# Editing a minibinder against a DUF1667 domain-containing protein

The binder covered a stretch of strands and loops on its target, a DUF1667 domain-containing protein from Lentisphaerota, along with one side of a neighbouring helix. This surface was largely hydrophobic in the middle and positively charged at both ends. All structures were models, and every gain or loss of binding was calculated rather than measured.

Target sequence: MKKALVCISCPMGCCLEAEISEQGEFLGLSGNHCARGAAYARQECLSPTRMVTALLPVPGIVTPLSVRTDKPLPKAQIFPCLEYLKTVKPSLPVRIGDIIVPDILNSGVNIIATRNLPSD

Starting binder, 76 residues: NEIEEMLEELQEMYANHAELMEDEDFEMYKPFIEDQIEIILQQLEVLLRRAKDPKTRRRLRKLRKKFREMREKIRQ

The predicted pose of the binder on its target:
Amino acid sequence: MKKALVCISCPMGCCLEAEISEQGEFLGLSGNHCARGAAYARQECLSPTRMVTALLPVPGIVTPLSVRTDKPLPKAQIFPCLEYLKTVKPSLPVRIGDIIVPDILNSGVNIIATRNLPSD
Amino acid sequence: NEIEEMLEELQEMYANHAELMEDEDFEMYKPFIEDQIEIILQQLEVLLRRAKDPKTRRRLRKLRKKFREMREKIRQ
Repeated sequence: MKKALVCISCPMGCCLEAEISEQGEFLGLSGNHCARGAAYARQECLSPTRMVTALLPVPGIVTPLSVRTDKPLPKAQIFPCLEYLKTVKPSLPVRIGDIIVPDILNSGVNIIATRNLPSD
Repeated sequence: NEIEEMLEELQEMYANHAELMEDEDFEMYKPFIEDQIEIILQQLEVLLRRAKDPKTRRRLRKLRKKFREMREKIRQ
């Protein structure tokens, strides 16, 4: 199958087209102007992403805070994200959509609240 | 209502955690999933003490069973 990408590895912003086998193998690439574009396309095509959800204990209350990533997180960052979340202690009040952890681990992904938790 | 909203959130979390268990890197995620399951099961017990509607209570018990099964799979 074919996948269209825009290279972000350099200021040229090349429009790339990658070909991937049914088994998920990277078969080829067109449109790149340099090796960095080819490496970028390969990583993007073969690096799955996943949403992450979790319950975070909130000190002093019984109800935990539910959170999620605001967009899929690259697979390589999932484990570090999970480890980081163990250390997060949210402050009340919290509203749906509040950013609990901005730009977690420099991923460009935020951890947001999916429920309201009032302070009182 | 609030209990049903929490039930739906926990069902989504079940699906998300089940996906991580199928991942080739599951061993790396295992401690997180174990901790999450314990928090979720505690929350399910709180919800079961509060829920009055028989249909909601059945859904909560079914989800509790699914998380208990997930916990047992991880402990193996």

The binder's first two helices lay across target T53, A54 and L55. The loop between them faced target R50 and K75, while their far ends approached target P64 and R115. Each mutant was made from, and compared with, the current lead, initially the starting design. All edits were to the binder.

## E19F and Q36S

Binder E19 formed a salt bridge with target R50, while Q36 rested on target A54 and hydrogen-bonded to the L55 backbone. The mutant was predicted to bind far worse and was discarded. It had no reliable pose. Phenylalanine cannot pair with a charge and serine probably fell short of the backbone, so either edit could have been responsible.

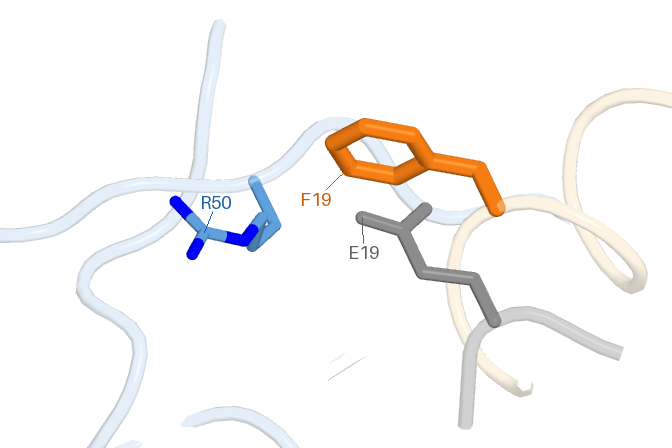
E19F beside target R50, with the old side chain gray, the new one orange and target residues blue. Here and below, any dashes link polar atoms that lie close in one sampled model; the text goes by what most predictions agree on, which may be fewer bonds.

## M6E, E24L and Q36V

Binder M6 lay against target R115, E24 paired with target K75, and Q36 gripped the L55 backbone. The modelled interaction became much weaker, and the edits were dropped. No convincing placement emerged. Leucine and valine removed polar groups that had partners, which may have outweighed any attraction between E6 and the arginine.

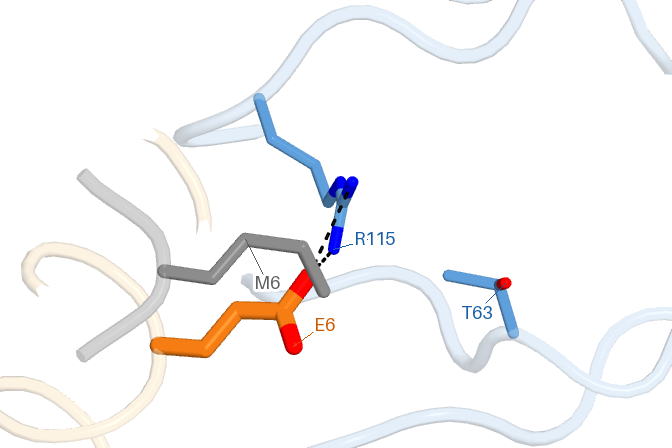
M6E with target T63 and R115.

## Q43N

Binder Q43, on the second helix, leaned on target P64. Shortening it by one carbon was expected to enhance affinity, and the mutant became the current lead. N43 kept the proline contact and added a hydrogen bond to target R115, while binder L10 now met target L55. The shorter amide apparently allowed a closer fit.

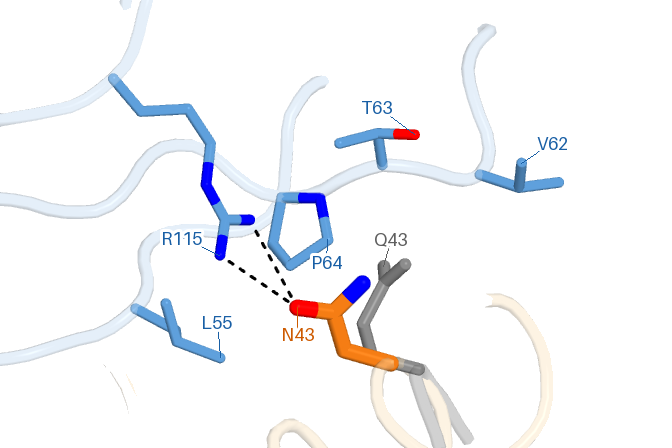
Q43N among target L55, V62, T63, P64 and R115.

## L10Q and I39F

Binder L10 and I39 both touched target L55, with I39 also covering P57 and P64. Predicted binding fell sharply, so neither edit was kept. Q10 only grazed L55. F39 added target L56 to its contacts, but binder N43 lost its hydrogen bond. A polar group beside a hydrophobic patch, or an oversized ring, may have spoiled the fit.

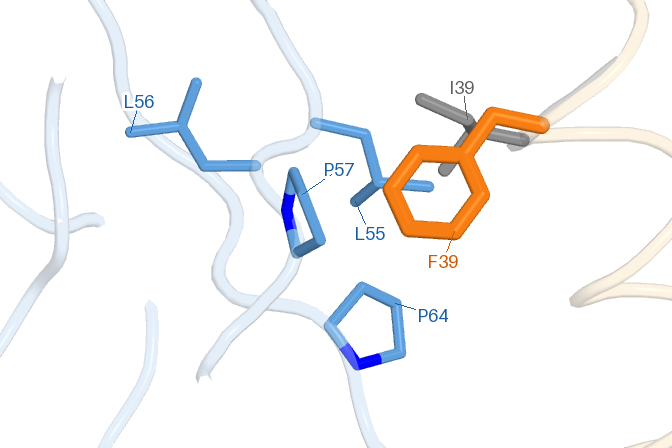
I39F with target L55, L56, P57 and P64.

## M6Q and L20F

Binder M6 rested on target R115, and L20 scarcely reached target R50 and I78. The modelled interaction grew stronger, and both edits entered the current lead. Q6 preserved the arginine contact, while F20 settled against R50 and I78. The ring plausibly filled space that leucine had left open, although the edits were not tested separately.

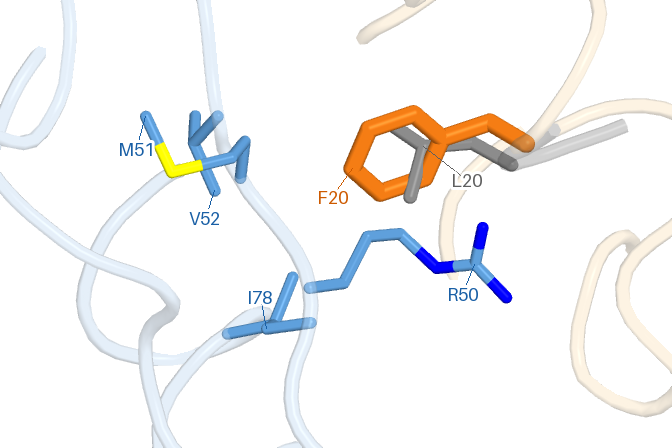
L20F with target R50, M51, V52 and I78.

## Q6W, F20S and I39M

Binder Q6 contacted target R115, F20 lay on R50 and I78, and I39 spanned L55, P57 and P64. This combination was expected to reduce affinity greatly and was set aside. Its position on the target was uncertain. Losing the ring at 20 was one possible cause, alongside added bulk at 6 and a floppier side chain at 39.

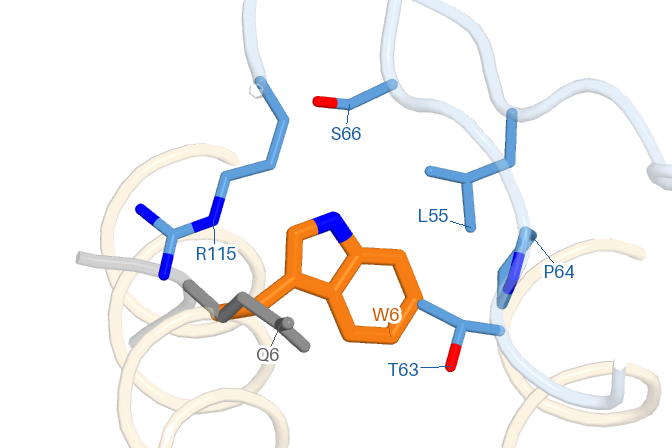
Q6W near target L55, T63, P64, S66 and R115.

## D23Y, Q36M and I40W

Binder D23 bridged target R50 and K75, Q36 bonded to the L55 backbone, and I40 touched the same leucine. The mutant was predicted to bind much worse, leaving the current lead in place. No dependable pose was found. The edits removed a charge and an amide and may have crowded L55, but their effects could not be separated.

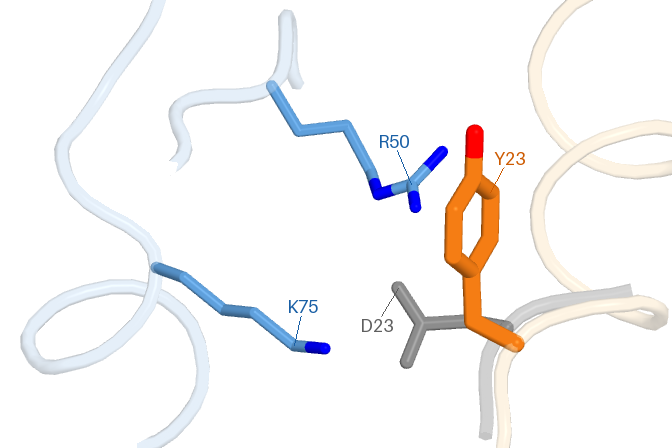
D23Y with target R50 and K75, the mutant superimposed on the earlier design's pose.

## F20L and D23W

Binder F20 covered target R50 and I78, close to the salt bridges from D23 to R50 and K75. The modelled interaction weakened, and the pair was rejected. L20 made no lasting contact. W23 lay against all three target residues but could not form salt bridges, and binder N16 lost its bonds to the target M51 and T53 backbone. Extra packing seemingly could not repay those losses.

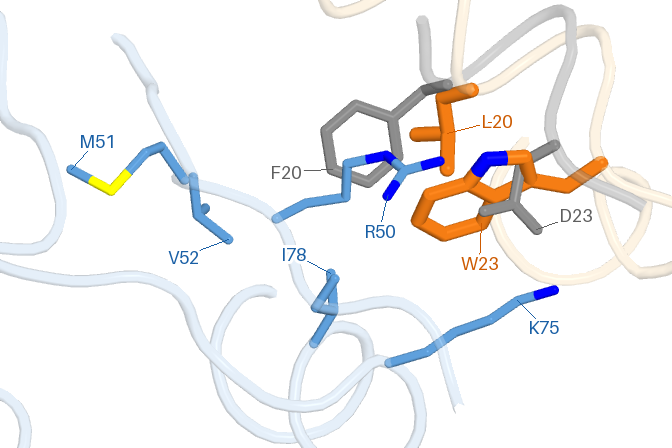
D23W and F20L with target R50, M51, V52, K75 and I78.

## Q6G and E9M

Binder Q6 and E9 both met target R115, E9 through a salt bridge, and E9 also hydrogen-bonded to target S66. A large drop in affinity was predicted, and neither edit survived. G6 lost contact, and M9 lay on target L55 and S66 without polar bonds. Binder E2 picked up R115, but L10 and N43 let go of L55 and R115 respectively. Glycine may also have loosened the helix.

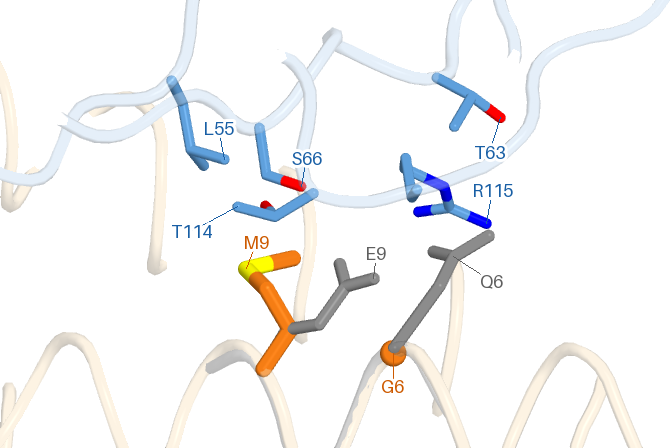
E9M and Q6G with target L55, T63, S66, T114 and R115.

## N16K, M28F and F32W

Binder N16 hydrogen-bonded to the target M51 and T53 backbone and the T53 side chain. Binder M28 touched target F79, and F32 touched A54 and L82. The mutant was predicted to bind worse and was not retained. K16 and F28 hardly met their partners, whereas W32 kept its contacts and binder D35 paired with target K86. Losing the asparagine's bonds was a likely cost.

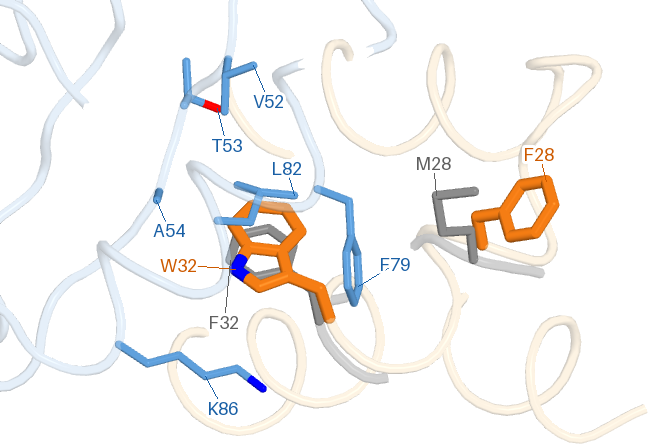
F32W and M28F with target V52, T53, A54, F79, L82 and K86.

## E9Q, F32Y and N43G

Binder E9 engaged target S66 and R115, F32 covered A54 and L82, and N43 met P64 and R115. The modelled interaction was far weaker, so the current lead stood. Q9 shifted to target T114, Y32 traded A54 for a bond to the T53 backbone, and G43 had no stable partner. Binder E24 and M28 also lost target K75 and F79, suggesting a disturbance across the interface.

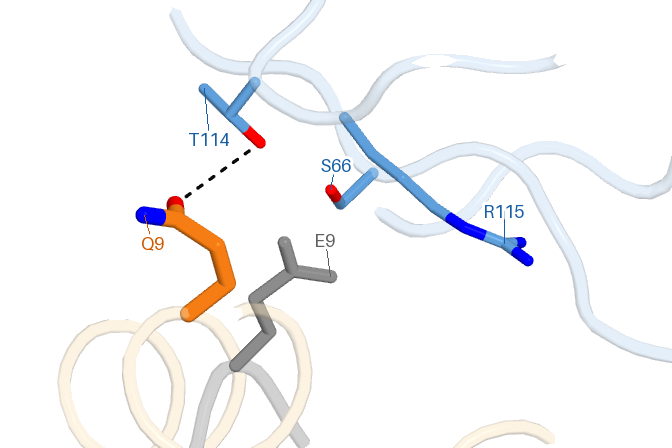
E9Q with target S66, T114 and R115.

## E9N, H17F and M28L

Binder E9 bonded to target S66 and R115, H17 brushed T53, and M28 rested on F79. Predicted binding improved, and the mutant took over as the current lead. N9 hydrogen-bonded to S66 and to both the side chain and backbone of target T114. Binder E2 and Q6 now bonded to R115, which N43 released. F17 and L28 kept their predecessors' contacts, making the polar rearrangement the likeliest explanation, though it was not isolated.

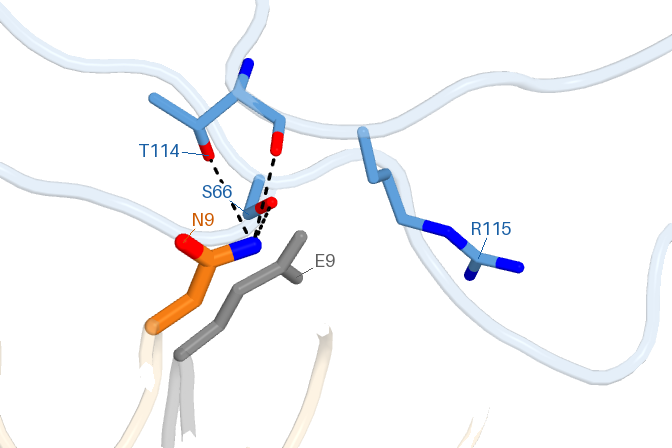
E9N with target S66, T114 and R115.

## N9W

Binder N9 linked target S66 and T114 through hydrogen bonds. Tryptophan was expected to reduce affinity, so asparagine stayed. W9 lay against both residues and kept a bond to T114, but lost those to S66 and the T114 backbone. A compact amide, able to donate and accept hydrogen bonds, appeared to suit this site better.

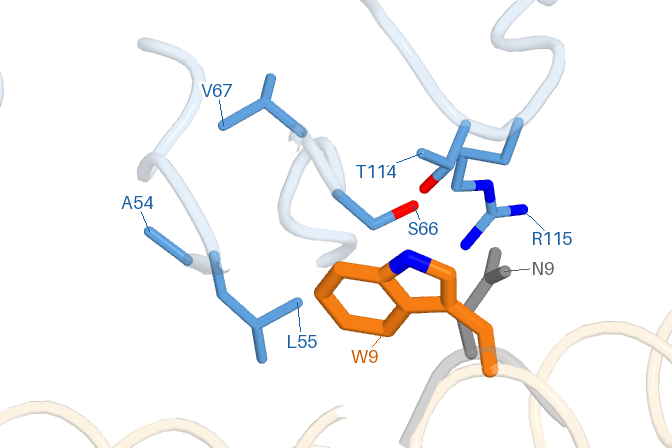
N9W among target A54, L55, S66, V67, T114 and R115.

## E2W

Binder E2, at the start of the first helix, paired with target R115. Predicted binding was essentially unchanged, and the edit was not adopted. W2 only skimmed target T63 and R115, while binder V46 gained contact with T63. The peripheral salt bridge was probably worth little, or the new packing offset its loss.

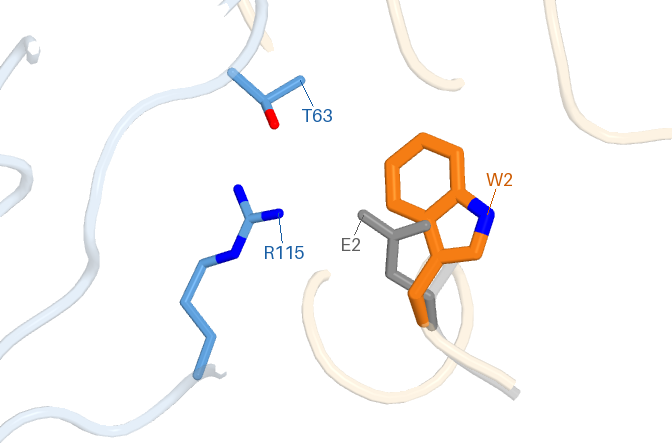
E2W with target T63 and R115, the old binder superimposed on the new pose.

## Q6R

Binder Q6 lay along target R115 and hydrogen-bonded to it. With arginine the modelled interaction got weaker, and glutamine was kept. R6 still touched R115, putting like charges together. Repulsion may explain why binder N9 lost a bond to target T114 and binder L10 left L55.

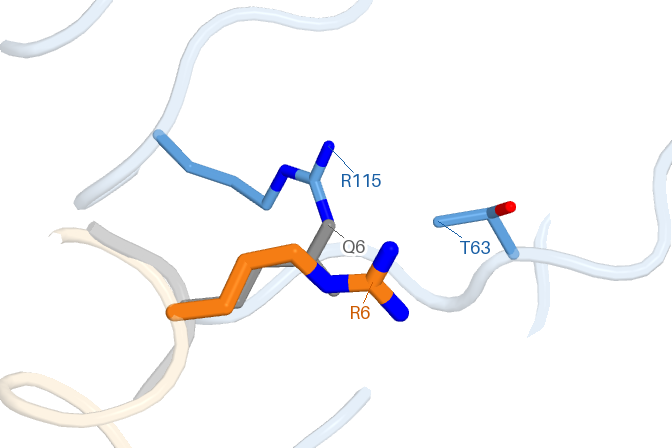
Q6R with target T63 and R115.

## F20L, L28Q and F32Y

Binder F20 contacted target R50 and I78, L28 contacted F79, and F32 contacted L82. The mutant was predicted to bind far worse and was abandoned. L20 again lacked a steady partner. Q28 and Y32 held their contacts, but binder Y29 lost F79 and L82. Less bulk at 20 and more polarity at 28 and 32 probably suited this largely hydrophobic face poorly.

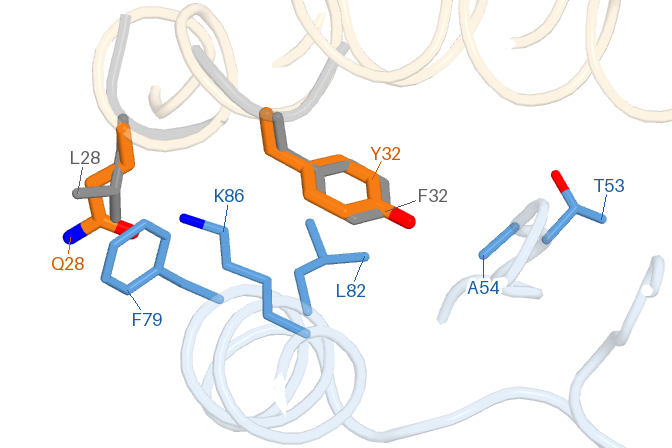
F32Y and L28Q with target T53, A54, F79, L82 and K86.

## E2M, D23E and E24L

Binder E2 paired with target R115, D23 with R50 and K75, and E24 with K75. The edits were expected to reduce affinity steeply and were not carried forward. M2 barely reached R115. E23 kept its salt bridges but no longer packed against R50, and L24 turned to target A39. Binder D25 and Y29 lost packing on K75 and L82. Since E2W had been tolerated, the loop edits were the likelier cause.

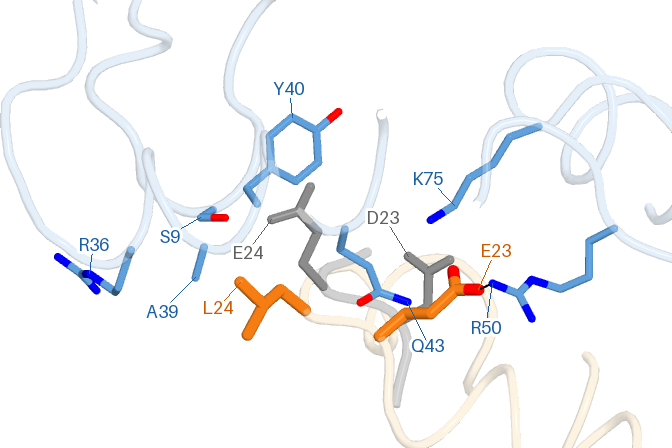
D23E and E24L with target S9, R36, A39, Y40, Q43, R50 and K75, the old binder superimposed on the new pose.

## The final design

The best design was the E9N, H17F and M28L mutant, which also carried Q43N, M6Q and L20F. It was predicted to bind far better than the starting binder, with a confidently modelled interface.

Final sequence: NEIEEQLENLQEMYANFAEFMEDEDFELYKPFIEDQIEIILQNLEVLLRRAKDPKTRRRLRKLRKKFREMREKIRQ

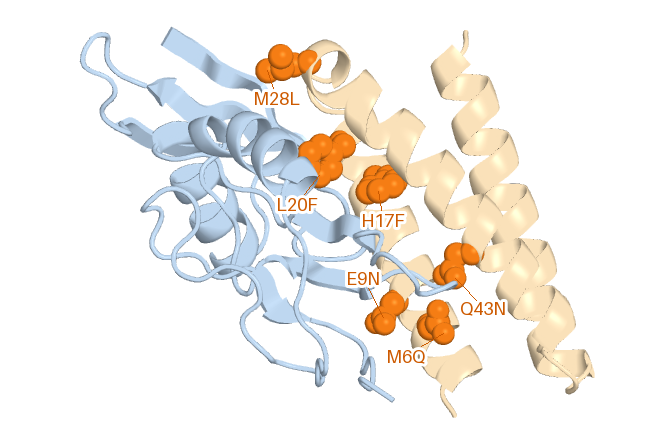
The final complex, with the target pale blue, the binder pale orange and side chains that differ from the start as orange spheres.

## What this target wants from a binder

In the centre, the predictions favored hydrophobic side chains around target L55, supplied by binder L10, M13, I39 and I40, with amides at binder 16 and 36 bonding to the target's backbone. Against the target helix, they favored phenylalanine at binder 20 for I78 and nearby R50, and L28, Y29 and F32 for F79 and L82. Acids at binder 19 and 23 to 25 complemented target R50 and K75. Much of this evidence came from combined edits, and M13, D25 and Y29 were never varied.

Around target S66, P64, T114 and R115, the predictions favored neutral amides: glutamine at binder 6 and asparagine at 9 and 43. Binder position 2 appeared more forgiving.

Single edits argued against a positive charge at binder 6 and a bulky ring at 9. Combined edits suggested avoiding glycine at contact positions, polar groups on the hydrophobic patches, and hydrophobic replacements for the acidic loop or the backbone-bonding amides.